The target is a nucleic acid-binding protein from Actinomycetes, possibly a single domain of it.

Target sequence: MTRFVIGADVAFRLAAERSAVDAGHQLVAPTLLRSQLLTQLYQAVRRGELTKKEADGRLDYVRSLRIRLLGDRVLQAVAWRIADQLGWPDTYDAEYVALTQLQADAFVTLDTALADAVRDLVTVAPYDALS

Starting nanobody, numbered sequentially along the chain: QVKLQESGGGLVQPGESLTLSCAVSVRISSILIGGWYRQAPGKQREMVASIFKDDGKWYLDSVKGRFTVSRDNTKNTVKLQMNSLKPEDTAIYYCNALKAYDGDAYDYWGQGTQVTVSS

Here is the predicted structure of the unmutated complex.
């Protein structure tokens, strides 16, 4: 069993493509994922890229992935330290990185700048590792 | 609870090396983040290097490439190898550990060890 932390961008892409995740993998994310995914879908509807009905269907697909969500005080403490060390303006990305250190084998993100910034802290895996 | 004991500080010339060691009173595998901070007189304490439970590492930009943080699970220590030392590295160096307990995370500190690089 391989545990992957996935970013909101990855969840968005999985839902858009209806991509399968290998049954031997476990997906993990901060509870923040829910809010970030919701906002991204809302924005896509406002831009005319999706209907509300299509956005609802994508939310349903992400729920079917059974992502394990975490948001405890230990995660918050590790995320704070990471954001501080990297000089980031907020803790959002640091939650994903901290969760990777605490509970997962690798972090999957489509954001190459983020991947480069955290390569010394966590293992980063490509999107295709999920299949 | 967690006790941290630093050793290895001293007076050195520019360009020389020192190894700081930190003995940890609990299994090092139970530490979420181990690391080193420093404080020069009249300055704020700053993070120097960290090593995470999964061996991820972070370094302050001014020491990157010169300092290496590591841990020894057998000896239950966190170490800082300090190469190419400069006068601006002069400070008290503190070992730090972040450990989870009862749903929270707590920082523990050593007493500090002086590093002086002559100017």
């Amino acid at each position: 069993m391989t545990r992957f932390v996935i970013g909101a961008d990855v969840a968005f892409r999985l839902a858009a493509e209806r991509s399968a995740v290998d049954a031997g993998h476990q997906l993990v994310a901060p509870t923040l994922l829910r809010s970030q995914l919701l906002t991204q879908l809302y924005q896509a509807v406002r831009r005319g890229e999706l209907t509300k009905k299509e956005a609802d269907g994508r939310l349903d697909y992400v729920r079917s992935l059974r992502i394990r969500l975490l948001g405890d005080r230990v995660l918050q403490a590790v995320a704070w330290r990471i954001a501080d060390q990297l000089g980031w303006p907020d803790t959002y990305d640091a939650e994903y990185v901290a969760l990777t250190q605490l509970q997962a084998d690798a972090f999957v993100t489509l954001d190459t700048a983020l991947a480069d910034a955290v390569r010394d802290l966590v293992t980063v895996a490509p999107y295709d590792a999920l299949s | 609870q967690v006790k941290l004991q630093e050793s290895g500080g001293g007076l050195v010339q520019p360009g020389e090396s020192l190894t700081l060691s930190c003995a940890v009173s609990v299994r090092i595998s139970s530490i979420l983040i181990g690391g080193w901070y420093r404080q020069a007189p009249g300055k704020q304490r700053e993070m120097v290097a960290s090593i995470f439970k999964d061996d991820g590492k972070w370094y302050l930009d001014s020491v990157k490439g010169r300092f290496t943080v590591s841990r020894d699970n057998t000896k239950n220590t966190v170490k800082l190898q300090m190469n190419s030392l400069k006068p601006e590295d002069t400070a008290i160096y503190y070992c730090n550990a972040l450990k989870a307990y009862d749903g929270d995370a707590y920082d523990y500190w050593g007493q500090g060890t002086q590093v002086t690089v002559s100017s």

All structures here are models, and every gain, loss or tie in binding is computed rather than measured.

## Positions 98 and 105

The first variant changes L to D at position 98 and A to M at position 105, both in the binder's CDR3. Predicted affinity is much lower, and the starting design stays.

L98 originally grazes target V78 and R81, while A105 grazes target V74 and A77. The variant has no reliable modelled pose, but a charge and a longer side chain may fit poorly against this partly hydrophobic helix.

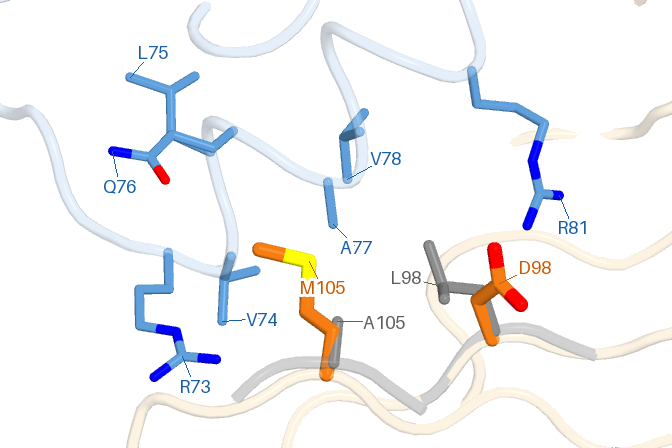
L to D at 98 and A to M at 105, overlaid on the earlier pose near target V74, A77, V78 and R81, with old side chains gray, new ones orange and the target blue. Throughout, dashed lines are the polar contacts of just the one model drawn; some don't hold up in repeat predictions, and the text doesn't count them.

## Positions 52 and 58

In CDR2, this variant changes F to Y at position 52 and W to L at position 58. Predicted affinity is higher, and both mutations carry forward.

Y52 keeps the ring's packing against target I82, Q101 and L121 and adds a hydrogen bond to target Q85. L58 trades tryptophan's hydrogen bond to the Q85 backbone for hydrophobic contact with target L86 and L121. Either gain could outweigh the packing lost elsewhere, by binder M47 on target R81 and binder D54 on target Q101.

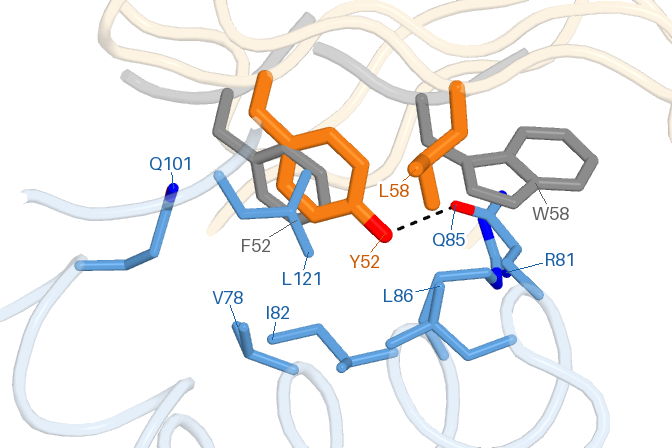
F to Y at 52 and W to L at 58, with target I82, Q85, L86, Q101 and L121.

## Positions 50, 58 and 104

Next come S to L at position 50, L to K at position 58 and D to Y at position 104. Predicted affinity falls far below the best design so far, so all are dropped.

No dependable pose emerges, but each mutation removes useful chemistry: S50 hydrogen bonds to target Q85, L58 rests on target leucines, and D104 in CDR3 forms a salt bridge with target R73.

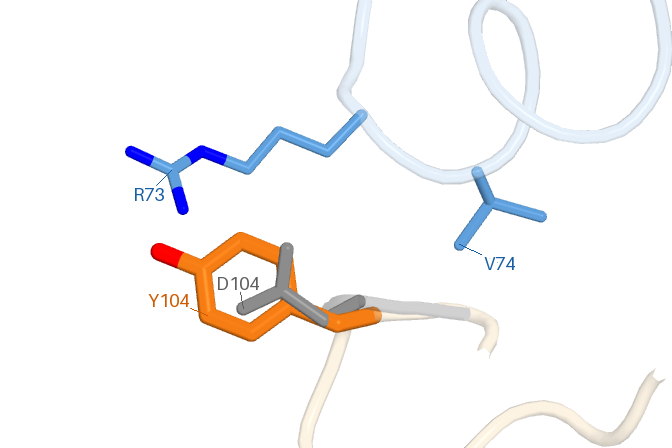
D to Y at 104, overlaid on the earlier pose beside target R73 and V74.

## Position 54

This variant changes D to N at position 54 in CDR2. It has higher predicted affinity and becomes the best design so far.

D54 has no stable target contact, whereas N54 hydrogen bonds to target Q101 and the backbone of target L121. The two side chains are similar in size, but the amide can donate hydrogen bonds and carries no charge, which probably explains the gain.

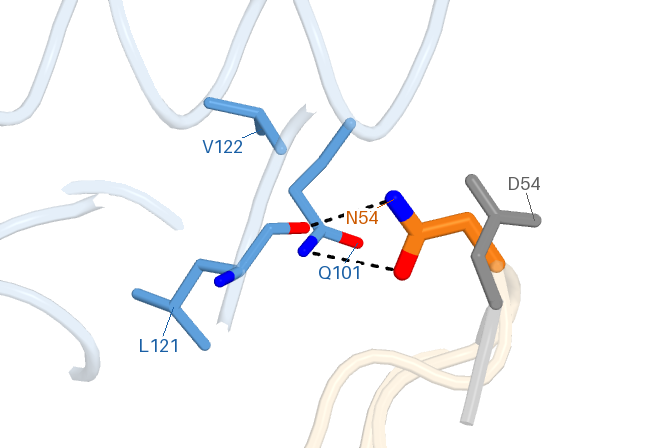
D to N at 54, with target Q101, L121 and V122.

## Positions 56 and 96

The mutations here are G to D at position 56 in CDR2 and N to S at position 96 in CDR3. Predicted affinity is much lower, and neither is kept.

D56 goes beyond glycine's light touch, packing against target D120 and L121 and hydrogen bonding to target Q101. However, binder K57 loses its backbone hydrogen bond to D120, and the shorter S96 loses asparagine's bond to target R81. These losses, perhaps with repulsion between the aspartates, seem to outweigh the new contacts.

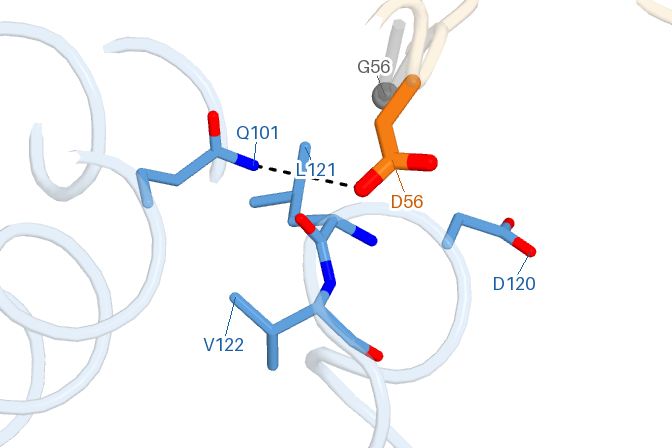
G to D at 56, with target Q101, D120 and L121.

## Position 100

This variant changes A to Y at position 100 in CDR3. Predicted affinity is essentially unchanged, so alanine stays.

Both residues pack against target V74. The ring finds no additional partner, suggesting room for bulk but little reward for it.

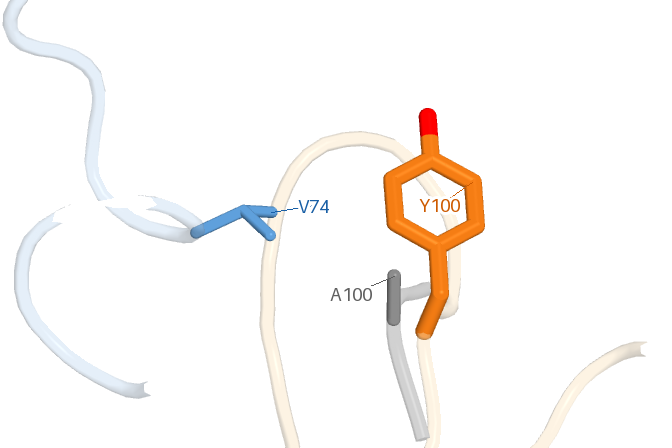
A to Y at 100, beside target V74.

## Positions 32 and 50

Now the changes are L to V at position 32 in CDR1 and S to L at position 50 in CDR2. The result is far lower predicted affinity, and both are discarded.

L32 lightly touches target V74, V78 and L102, while V32 settles against L102. L50 cannot make serine's hydrogen bond to target Q85, and binder Y37 and Y52 lose their bonds to Q85 too. Binder N54 swaps its bond to target Q101 for packing, and binder I33 gains contact with V78. The disrupted polar network is the likelier cause.

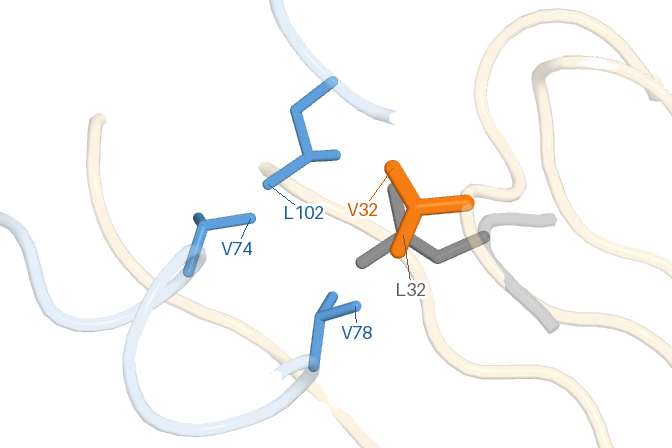
L to V at 32, with target V74, V78 and L102.

## Positions 33 and 57

This variant pairs I to P at position 33 in CDR1 with K to I at position 57 in CDR2. Predicted affinity is lower, leaving the best design so far in place.

P33 only brushes target R81, which isoleucine packs against. I57 keeps the hydrogen bond to target D120, since it joins the two backbones. Proline may distort its loop, or lysine's charge may help near D120; the contacts do not decide it.

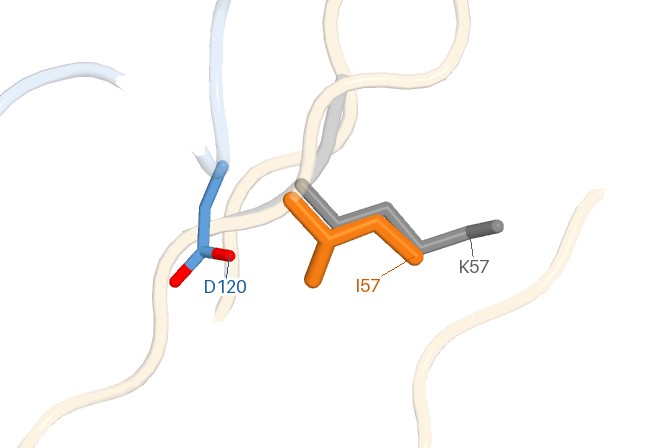
K to I at 57, beside target D120.

## Positions 32, 58 and 100

Here the mutations are L to F at position 32, L to D at position 58 and A to S at position 100. Predicted affinity drops sharply, and none carries forward.

The model gives no trustworthy pose. L58 normally packs against target Q85, L86 and L121, so a charge there is a plausible problem, as with the earlier lysine. The other mutations, both near target V74, could also contribute.

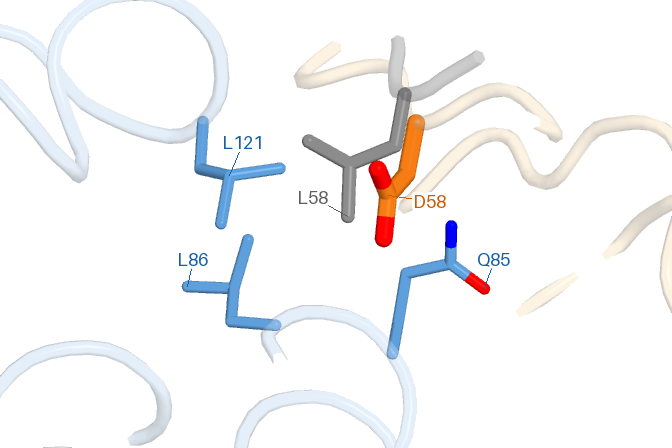
L to D at 58, with target Q85, L86 and L121.

## Positions 33 and 104

This variant makes I to V at position 33 and D to E at position 104. Predicted affinity holds about level, and the best design so far stays.

V33 still packs against target R81, and E104 retains the packing and salt bridge with target R73. Added packing by binder L32 on target V74 and binder N54 on target Q101 brings no clear benefit.

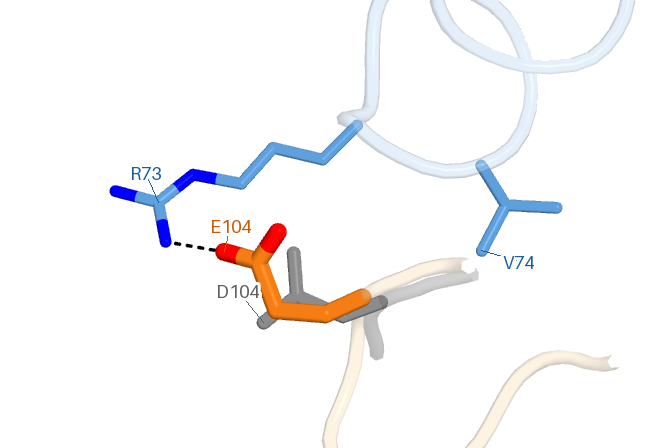
D to E at 104, with target R73 and V74.

## Another look at 32 and 50

The changes are L to P at position 32 and S to I at position 50. Predicted affinity is much lower, so both are set aside.

P32 keeps only a faint contact with target L102. I50 packs against target Q85 but cannot hydrogen bond to it, and binder Y37 and N54 lose their bonds to target Q85 and Q101 respectively. Every variant with a hydrophobic residue at 50 fares badly, though none tests it alone.

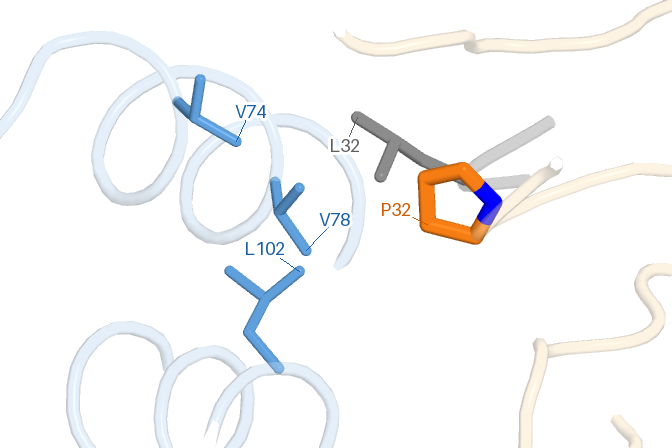
L to P at 32, with target V74, V78 and L102.

## Positions 52 to 54

Within CDR2, this variant changes Y to L at position 52, K to Q at position 53 and N to L at position 54. Lower predicted affinity follows, and none is kept.

L52 still packs against target Q101 and L121 but loses target I82 and the hydrogen bond to target Q85. L54 forfeits both of asparagine's bonds, while position 53 only skims Q101 either way. The lost hydrogen bonds probably matter.

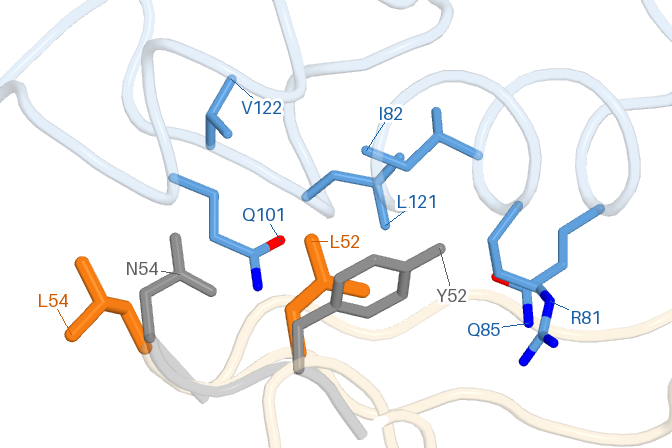
Y to L at 52 and N to L at 54, with target I82, Q85, Q101 and L121.

## Positions 33, 98 and 104

This variant combines I to G at position 33, L to A at position 98 and D to N at position 104. Predicted affinity is about the same, so the best design so far remains.

G33 and A98 only graze target R81, and binder A100 loses its packing on target V74. N104 replaces the salt bridge to target R73 with a hydrogen bond. New packing by binder L32, Y52 and N54 may compensate. The tie suggests that lost bulk at 33 does not by itself explain the earlier proline result.

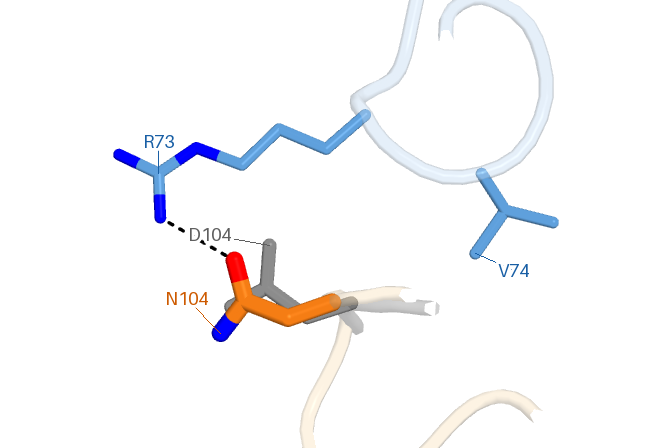
D to N at 104, with target R73 and V74.

## Positions 52 and 105

Next are Y to I at position 52 and A to F at position 105. Predicted affinity is far lower, and both are dropped.

There is no reliable pose to inspect. Isoleucine lacks the ring and hydroxyl that Y52 uses around target I82 and Q85, and phenylalanine may crowd target A77, which A105 just touches.

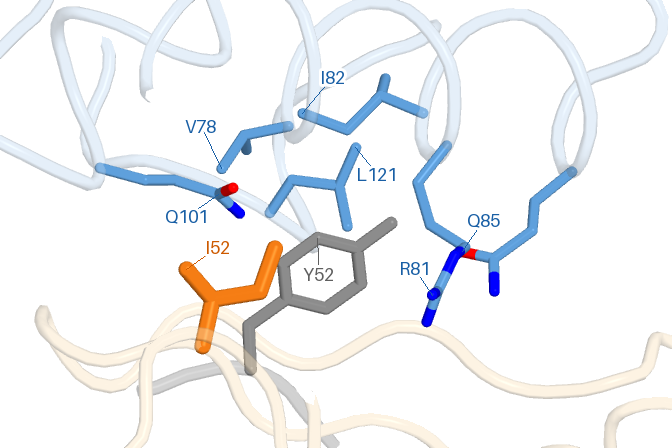
Y to I at 52, with target I82, Q85, Q101 and L121.

## Positions 34, 55 and 99

This variant changes G to A at position 34, D to G at position 55 and K to Y at position 99, one in each CDR. Predicted affinity is higher, and all three carry forward.

None makes a stable target contact before or after. Elsewhere, binder L32 gains packing on target V74 as A100 loses it, and binder N54 gains packing on target Q101. The loops may settle differently, but the contacts do not clearly explain the gain.

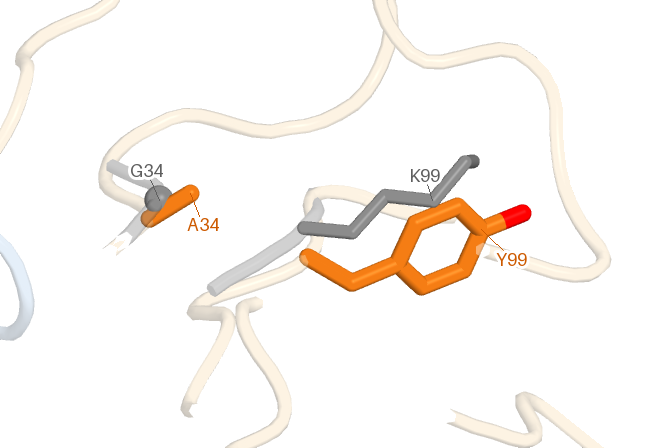
G to A at 34 and K to Y at 99, with no target residue near enough to draw.

## What this target wants

That last variant is the best overall, with a confidently modelled interface and much higher predicted affinity than the start. It carries A34, Y52, N54, G55, L58 and Y99.

Final sequence: QVKLQESGGGLVQPGESLTLSCAVSVRISSILIAGWYRQAPGKQREMVASIYKNGGKLYLDSVKGRFTVSRDNTKNTVKLQMNSLKPEDTAIYYCNALYAYDGDAYDYWGQGTQVTVSS

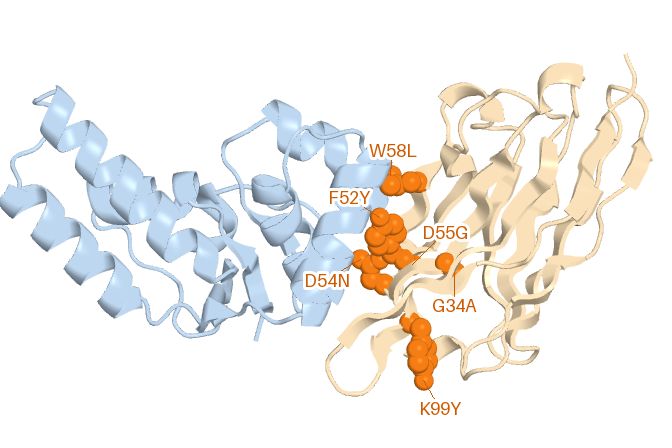
The final complex, with the target pale blue, the binder pale orange and mutated side chains as orange spheres.

The predictions favor a polar network around target Q85, supplied by binder Y37, S50 and Y52, with the Y52 ring also covering target I82, Q101 and L121. They favor a neutral amide at binder position 54 for target Q101 and the L121 backbone, the best-isolated gain, and leucine at 58 against target L86 and L121. The binder's 57 backbone pairs with target D120.

Along the target helix, the favored design places binder N96 and D107 against R81, and hydrophobic L32 and L98 around V74, A77 and V78. Binder position 104 accepts D, E or N opposite target R73, position 100 accepts A or Y, and 33 tolerates smaller residues.

The predictions disfavor variants with hydrophobic residues at 50, aliphatic ones at 52, charges at 58, bulk at 105 or replacements for L32. Each was tested only alongside other mutations, so individual blame remains uncertain.